# Side-chain swaps in a minibinder against a DUF4142 domain-containing protein

The target was a DUF4142 domain-containing protein from Roseococcus sp. SYP-B2431.

Target sequence: MTSGTDAMHRRSLATGIAAAALLPALAAAQPAPNVTIPGTPSARGAAEPWREALSTGILALVTSQLAATKAQNELLKNFAGFEVAEQRSVIQAMQLAGMAVPPQLRLEGGDARVMQQLEAASGAEFDRLYLRAQIAGHQELLRLHSGMRASGTREQKIISTLAAVTADQHLRILQAMQNRQT

Starting binder sequence: DKKKRYKKEMKELKKLRKKNKKERPDLEKEITEDDKEFKKIIRKIMKELQQLAKAIIEDFEKEIDDDEDDDD

Predicted starting complex, target first:
């Protein structure tokens, strides 16, 4: 009588009943944040201010990776995309110049707190915290690179000069975007 | 008032962008003898610096135009 009985069996059978063991959520203790640094690691020594500049730039990079998806404001998302590309390029320049760039860097202290705050935030709160973090980070990058422009190898002087110029422009941009929110 | 503030801020950013563009030939001279890959990365950063400033200026100026009073 009915020719379509085969199709009905698919729907009638609750074949997906797996006695799946339900595993608890990942409640494991959270390790300190660890950031993988793109490119080829370099072991050549670097002065202390370069390690600080690298760390500050890495925070700017990873917070911008987060902002590229989480920021509510579209101009901030656009800025974040530029910041990711730029900080990657600065790291690559450091690597090509033979500077010490480890394969990973652990976020500690205030940097870890910034990342935790941004990971927990959303919407306008994310945007405000991101802007604040970027302004503080670029102030530090400007200070560090301005102090290093006259010293080091030829490539180091070129990188620091450009990084200081970049940080100065980005600070102006970030401050204008912060004022736009008022 | 908002329009005046944005115009002032973008005027200053335009000045900074122009200053940074004028400094590019000096950097190009400094990297002439460097490794090809290093020069390429430095040039990429300089290019992206200009592109970002342009994008920000355009967005602010678009918002000024959208928010500006129709002057009749």
């Amino acid at each position: 009588m009915t020719s379509g009985t085969d199709a009905m069996h698919r729907r009638s059978l609750a074949t997906g009943i797996a006695a799946a063991a339900l595993l608890p959520a990942l409640a494991a203790a959270q390790p300190a944040p660890n950031v993988t640094i793109p490119g080829t690691p370099s072991a050549r020594g670097a002065a202390e201010p370069w390690r600080e500049a690298l760390s500050t730039g890495i925070l700017a990079l990873v917070t911008s990776q987060l902002a590229a998806t989480k920021a509510q404001n579209e101009l901030l998302k656009n800025f974040a995309g530029f910041e990711v590309a730029e900080q990657r390029s600065v790291i690559q320049a450091m690597q090509l110049a033979g500077m010490a760039v480890p394969p990973q860097l652990r976020l500690e202290g205030g940097d870890a707190r910034v990342m935790q705050q941004l990971e927990a935030a959303s919407g306008a709160e994310f945007d405000r915290l991101y802007l604040r973090a970027q302004i503080a980070g670029h102030q530090e990058l400007l200070r560090l690179h301005s102090g290093m422009r006259a010293s080091g190898t030829r490539e180091q002087k070129i990188i620091s000069t450009l990084a200081a110029v970049t940080a100065d422009q980005h600070l102006r941009i970030l401050q204008a975007m912060q004022n736009r929110q008022t | 008032d908002k329009k005046k503030r944005y115009k002032k801020e973008m005027k200053e950013l335009k000045k900074l962008r122009k200053k940074n563009k004028k400094e590019r030939p000096d950097l190009e001279k400094e990297i002439t003898e460097d490794d090809k890959e290093f020069k390429k990365i430095i040039r990429k950063i300089m290019k992206e610096l200009q592109q970002l400033a342009k994008a920000i200026i355009e967005d602010f100026e678009k918002e000024i135009d959208d928010d500006e009073d129709d002057d009749d």

All structures and binding outcomes described here were predicted by computation, and none was measured in an experiment.

## Trial 1: p.Glu37Leu/p.Leu49Gly/p.Phe60Thr

In the binder's second helix, Glu37 rested on target Leu96, Leu49 on target Thr166 and Gln169, and Phe60 on target Leu75, Ala176, Met177 and Arg180. Predicted binding was greatly reduced, and the starting design remained the parent. The variant could not be placed reliably. Glycine may have loosened the helix while threonine covered less surface than the aromatic ring, but the effects could not be separated.

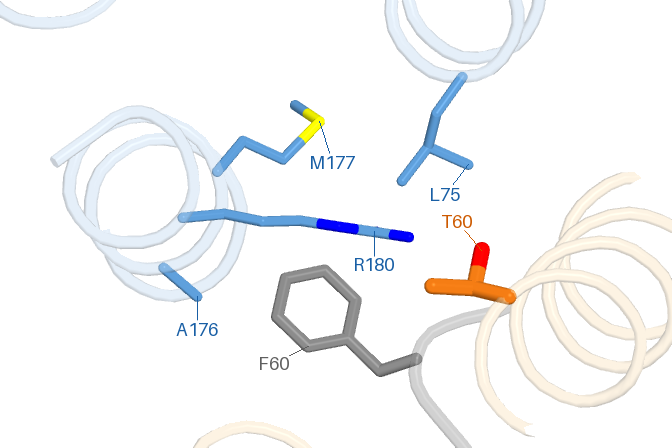
The p.Phe60Thr swap overlaid on the parent's pose near target Leu75, Ala176, Met177 and Arg180, with the old side chain gray, the new one orange and target residues blue. In every panel, a dashed line is a polar contact in that particular model; the discussion ignores those that don't recur across predictions.

## Trial 2: p.Glu9Asp/p.Glu23Gln/p.Lys44Met

In the binder's first helix, Glu9 touched target Ala176 and hydrogen-bonded to target Asn179, while Glu23 grazed target Val165. Binder Lys44 hydrogen-bonded to target Ser89. The variant was predicted to bind better and became the parent.

Asp9 kept the Ala176 contact, Gln23 and Met44 only brushed their partners, and both hydrogen bonds disappeared. Binder Leu16 gained target Arg172, while binder Phe60 lost target Leu75 and Met177. These contacts did not clearly explain the gain.

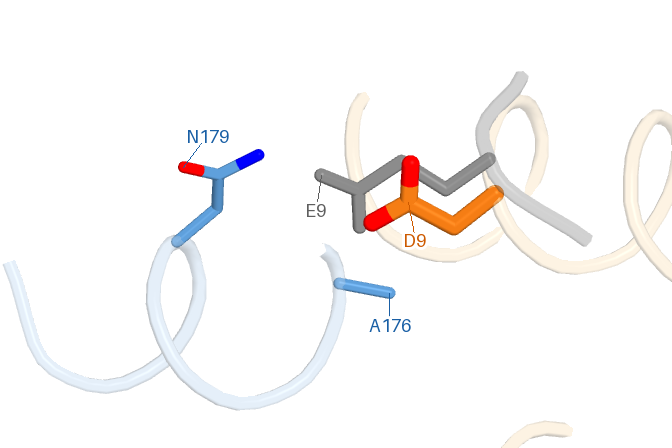
The p.Glu9Asp swap beside target Ala176 and Asn179.

## Trial 3: p.Glu30Lys/p.Leu49Glu/p.Leu52Lys

Binder Glu30 met target Ile158 and, through its backbone, Arg154. Binder Leu49 lay against target Thr166 and Gln169, and binder Leu52 among target Phe79, Phe82, His170 and Ile173. The swaps were expected to reduce affinity sharply and were dropped. No dependable pose emerged. Putting lysine's charge into the largely nonpolar surroundings of position 52 was one plausible cost.

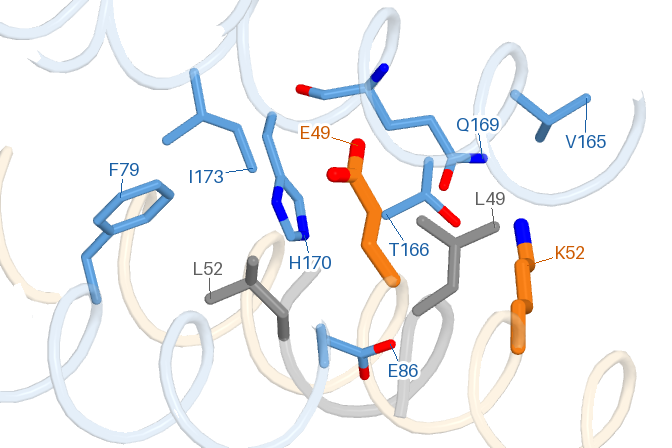
The p.Leu49Glu/p.Leu52Lys swaps among target Phe79, Glu86, Gln169, His170 and Ile173.

## Trial 4: p.Asp9Asn/p.Glu33Thr/p.Ile42Leu

On the binder, Asp9 touched target Ala176, loop residue Glu33 skimmed target Arg154, and Ile42 sat against target Ile158 and Leu162. This variant was predicted to bind far worse, so the parent stayed.

Asn9 and Leu42 kept the same partners, and Thr33 grazed target Glu155. Binder Glu30 and Ile31 both lost target Ile158, and the hydrogen bond to Arg154 passed from binder Glu30 to Thr32. Rearrangement around the loop may have outweighed the packing that binder Phe60 regained.

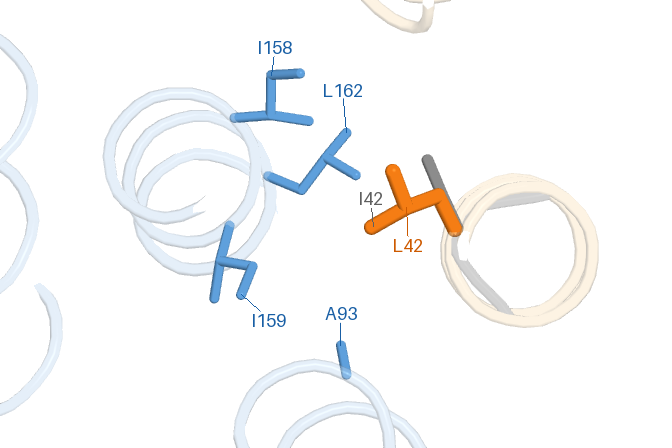
The p.Ile42Leu swap with target Ala93, Ile158, Ile159 and Leu162.

## Trial 5: p.Leu13Glu/p.Leu16Thr/p.Ile45Trp

The binder's Leu13 contacted target Ile173, its Leu16 target Gln169 and Arg172, and its Ile45 target Ser89, Val90 and Leu162. Predicted binding fell steeply, and the swaps were discarded. The modelled placement was uncertain. Tryptophan may have been too bulky, and polar replacements for the leucines probably weakened packing along the first helix.

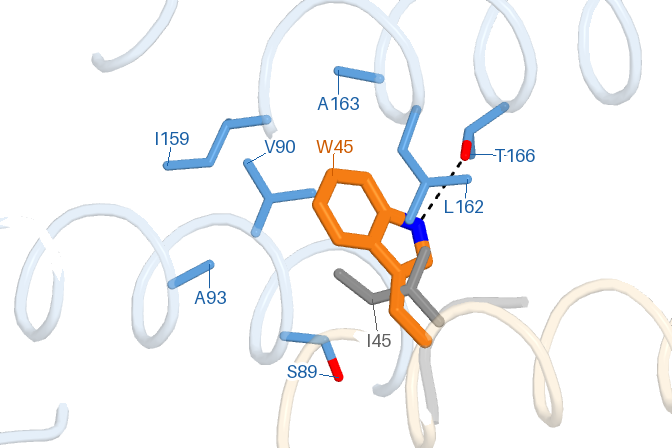
The p.Ile45Trp swap among target Ser89, Val90, Ala93, Leu162 and Thr166.

## Trial 6: p.Glu30Arg/p.Glu48Arg/p.Glu63Met

Binder Glu30 contacted target Arg154 and Ile158. Binder Glu48 touched target Ala85 near the like charge of target Glu86, and binder Glu63 formed a salt bridge with target Arg180. Predicted binding was reduced, and the parent was kept.

Arg48 formed a salt bridge with Glu86, hydrogen-bonded to target Ser89 and reached target Phe82. Arg30 preserved the old contacts, while Met63 merely leaned on Arg180. Losing that charge pair, or bringing a positive charge near Arg154, may have outweighed the new interactions.

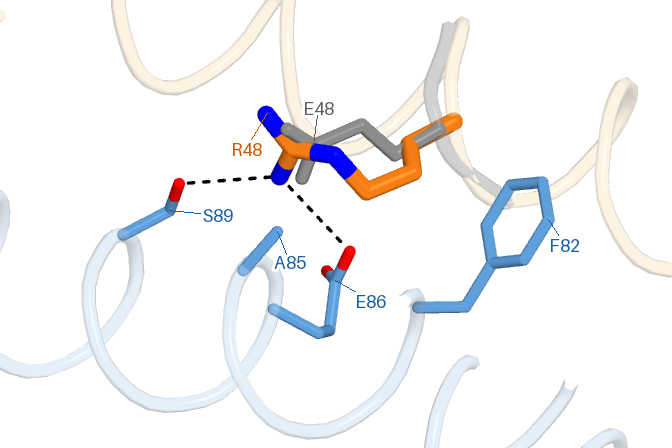
The p.Glu48Arg swap with target Phe82, Ala85, Glu86 and Ser89.

## Trial 7: p.Asp9Tyr/p.Asp34Tyr/p.Leu49Lys

Binder Asp9 touched target Ala176, and binder Leu49 met target Thr166 and Gln169. In the binder's loop, Asp34 formed a salt bridge with target Arg154 beside target Glu155. The combination was predicted to bind much worse and was set aside. Without a trustworthy pose, the cause stayed open, though larger side chains at all three sites could have crowded the interface.

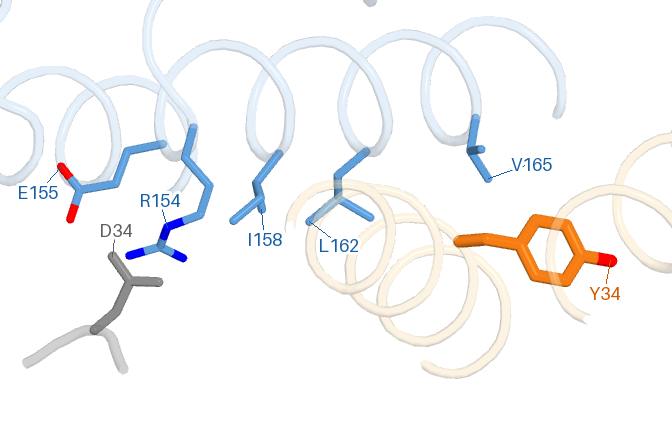
The p.Asp34Tyr swap overlaid on the parent's pose near target Arg154, Glu155 and Ile158.

## Trial 8: p.Gln23Glu/p.Leu49Pro/p.Gln51Asp

On the binder, Gln23 brushed target Val165, Gln51 lay on target Phe82, and Leu49 added a backbone hydrogen bond to its packing against target Gln169. These swaps were expected to reduce affinity greatly, and none was retained. No clear binding arrangement was found. Proline, which lacks a backbone amide hydrogen, probably disrupted the second helix, and aspartate may have suited Phe82 poorly.

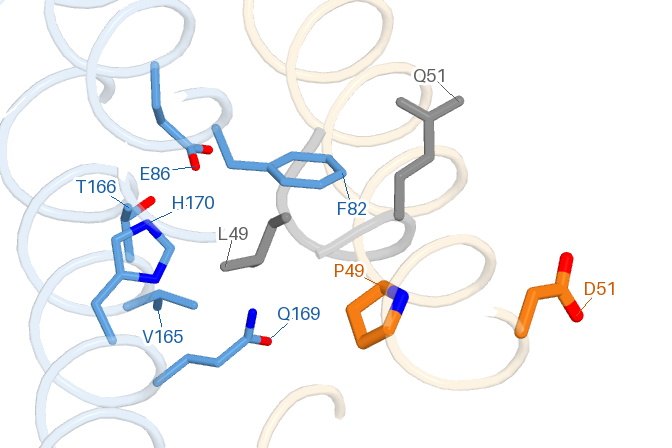
The p.Leu49Pro/p.Gln51Asp swaps overlaid on the parent's pose near target Phe82, Glu86, Thr166 and Gln169.

## Trial 9: p.Leu27Ile/p.Asp34Lys/p.Asp59Asn

Binder Leu27 grazed target Ile158, and binder Asp34 paired with target Arg154. Binder Asp59 touched target Leu75 and paired with target Arg180. Predicted binding was strongly reduced, leaving the parent in place.

Ile27 reached target Thr161, Lys34 had no lasting contact, and Asn59 kept only Leu75. Removing negative charge near the target's arginines at both ends of the interface was a possible cause.

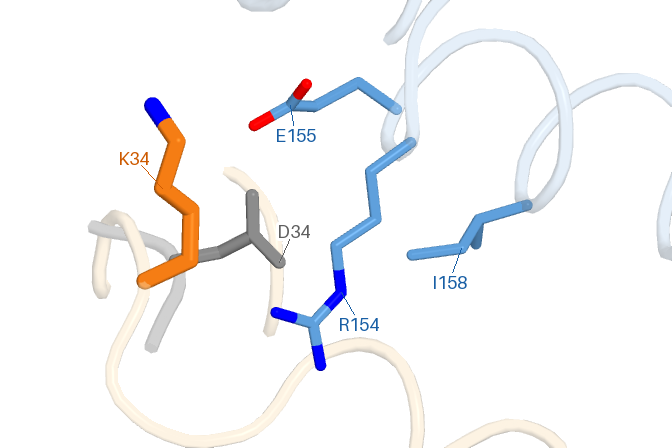
The p.Asp34Lys swap beside target Arg154, Glu155 and Ile158.

## Trial 10: p.Asp34His/p.Glu48Leu/p.Phe60Tyr

The binder's Asp34 contacted target Arg154 and Glu155, its Glu48 target Ala85, and its Phe60 target Ala176 and Arg180. The variant was predicted to bind far worse and went no further.

Leu48 spread across target Phe82, Ala85 and Glu86, but neither His34 nor Tyr60 held a stable contact, and binder Leu52 lost target His170. Tyrosine's added hydroxyl may have fitted poorly, although its effect was not isolated.

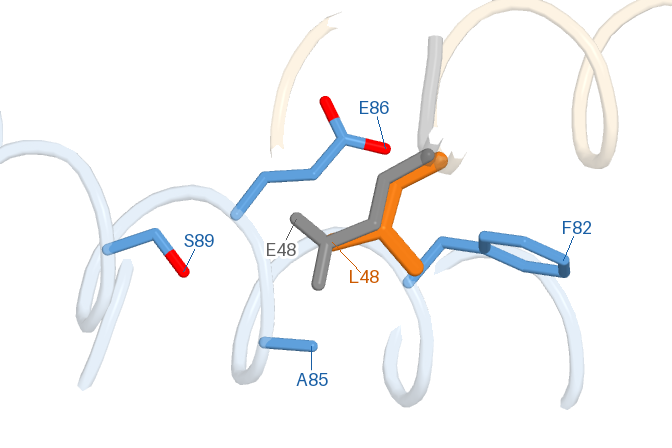
The p.Glu48Leu swap with target Phe82, Ala85, Glu86 and Ser89.

## Trial 11: p.Tyr6Asp/p.Ile31Leu/p.Phe38Lys

Binder Tyr6 lay against target Arg180, and binder Ile31 against target Ile158. Binder Phe38 nestled among target Ala93, Glu155, Ile158 and Ile159. Computed affinity dropped sharply, and the parent stood.

Asp6 gained a salt bridge with Arg180 and Leu31 kept Ile158, but Lys38 left the ring's site and touched only target Ala97. Emptying that mostly hydrophobic site was the likeliest cost.

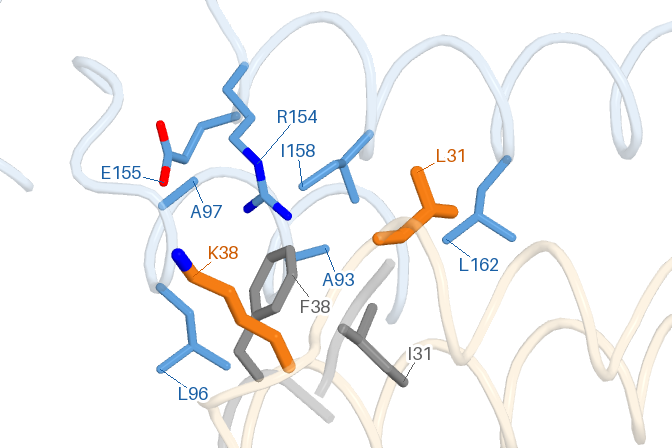
The p.Ile31Leu/p.Phe38Lys swaps among target Ala93, Ala97, Glu155 and Ile158.

## Trial 12: p.Asp9Ile/p.Met44Thr/p.Asp59Val

On the binder, Asp9 touched target Ala176, Met44 skimmed target Ser89, and Asp59 contacted target Leu75 and Arg180. Predicted binding was greatly reduced, so the swaps were dropped. The variant had no well-defined position on the target. All three new residues were beta-branched, which may have destabilized the helices, and valine could not pair with Arg180.

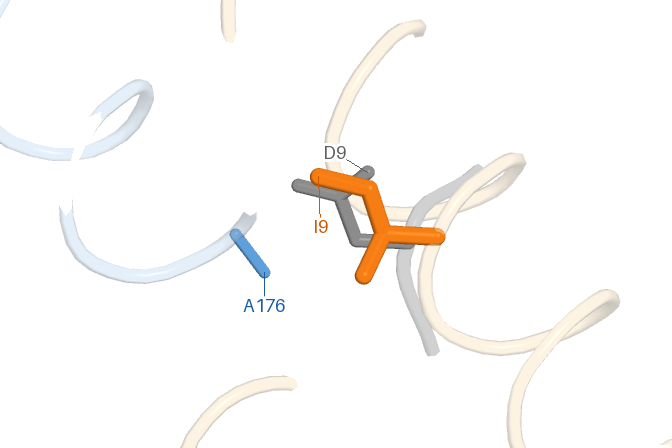
The p.Asp9Ile swap beside target Ala176.

## Trial 13: p.Asp1Ser/p.Leu27Ile/p.Leu49Asp

The binder's Asp1 had no persistent contact, its Leu27 grazed target Ile158, and its Leu49 lay against target Thr166 and Gln169. The swaps were expected to enhance affinity, and this variant became the parent.

Asp49 hydrogen-bonded to target Gln169 and His170, kept Thr166, and made backbone hydrogen bonds to target Glu86 and Gln169. Ser1 stayed free, and Ile27 made only light contacts. Binder Asp9 gained a hydrogen bond to target Asn179, while binder Asp34 lost its salt bridge. A short carboxylate probably suited the polar groups around position 49 despite the like charge of Glu86, though no variant tested it alone.

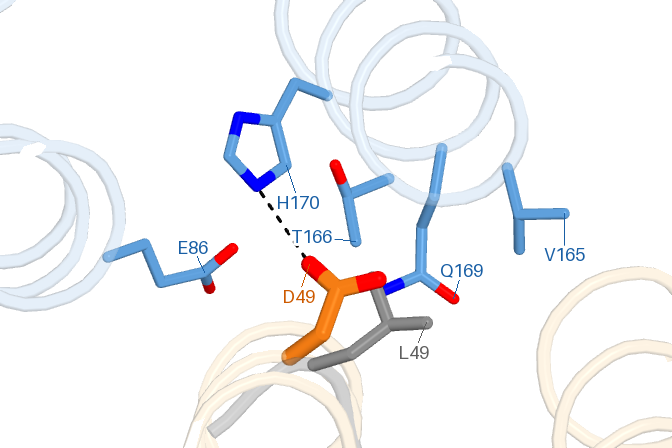
The p.Leu49Asp swap among target Glu86, Val165, Thr166, Gln169 and His170.

## Trial 14: p.Asn20Asp/p.Asp34Met/p.Glu63Ala

Binder Asn20 touched target Val165 and hydrogen-bonded to target Gln169. Binder Asp34 now lacked a regular partner, and binder Glu63 paired with target Arg180. The variant was predicted to bind much worse and was not kept.

The binder adopted another pose, with Asp20 bridging to target Arg154, Met34 on target Ser89, Val90, Ile159 and Leu162, and Ala63 out of contact. Methionine may have competed for surface previously held by the second helix while the polar anchors weakened.

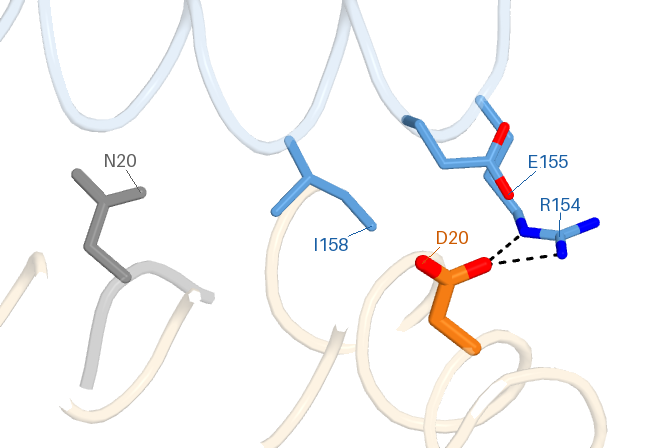
The p.Asn20Asp swap near target Arg154, Glu155 and Ile158, with the parent overlaid on the variant's pose.

## Trial 15: p.Asn20Asp/p.Asp34Met/p.Glu48Leu

Binder Asn20 again began on target Val165 and Gln169, with binder Asp34 unengaged. Binder Glu48 touched target Ala85 and Glu86 and hydrogen-bonded to target Ser89. Predicted binding was heavily reduced, and the parent was retained.

The binder shifted, leaving Asp20 and Leu48 without stable partners and Met34 just reaching Gln169. Binder Glu12 lost its salt bridge to target Arg172, and binder Phe38 lost target Ile158. The original polar side chains may have helped hold the helices in register.

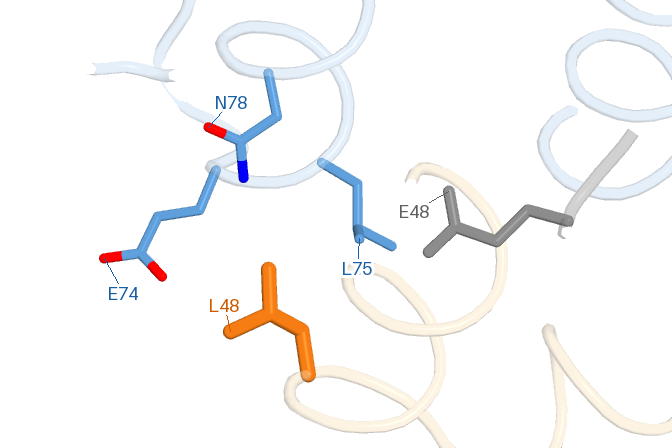
The p.Glu48Leu swap near target Glu74, Leu75 and Asn78, with the parent overlaid on the variant's pose.

## The design with p.Asp1Ser/p.Glu9Asp/p.Glu23Gln/p.Leu27Ile/p.Lys44Met/p.Leu49Asp

The best design came from trial 13 and also carried the swaps of trial 2. It was predicted to bind far better than the start, with a confidently modelled interface.

Final binder sequence: SKKKRYKKDMKELKKLRKKNKKQRPDIEKEITEDDKEFKKIIRMIMKEDQQLAKAIIEDFEKEIDDDEDDDD

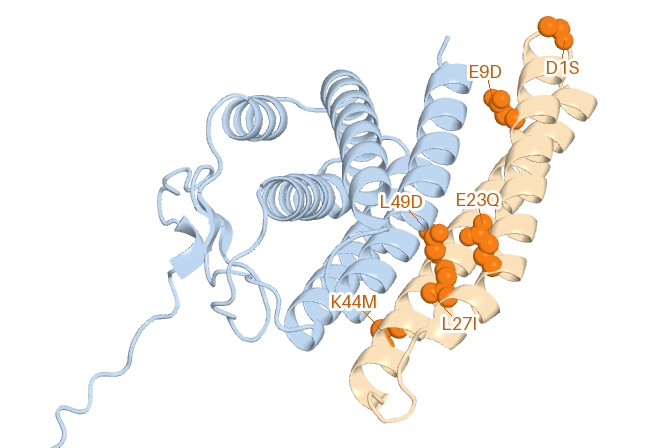
The final complex, with the target pale blue, the binder pale orange and side chains that differ from the start as orange spheres.

The predictions favored a hydrophobic face on the binder's second helix. Its Phe38, Ile41, Ile42 and Ile45 covered the surface around target Ala93, Ile158 and Leu162, while its Leu52, Ile56 and Phe60 covered target Leu75, Phe79, Phe82, Ile173 and Ala176. Binder Leu13 and Leu16 added packing from the first helix. Within that face, they favored aspartate at binder position 49, facing target Gln169 and His170. Designs with glycine, proline, glutamate or lysine there fared far worse.

Around the edges, the favored binder kept Asn20 and Glu48 for hydrogen bonds, and Glu12 and Glu63 opposite target Arg172 and Arg180. Every variant replacing binder Asp9, Asp34 or Asp59 was predicted to bind far worse, although the final interface lacked the earlier salt bridges of Asp34 and Asp59.

Because swaps always came in groups, these preferences remained inferences. The predictions argued against charges at binder positions 13, 38 and 52, extra bulk at 45, threonine or tyrosine at 60, and trading established packing for a peripheral salt bridge.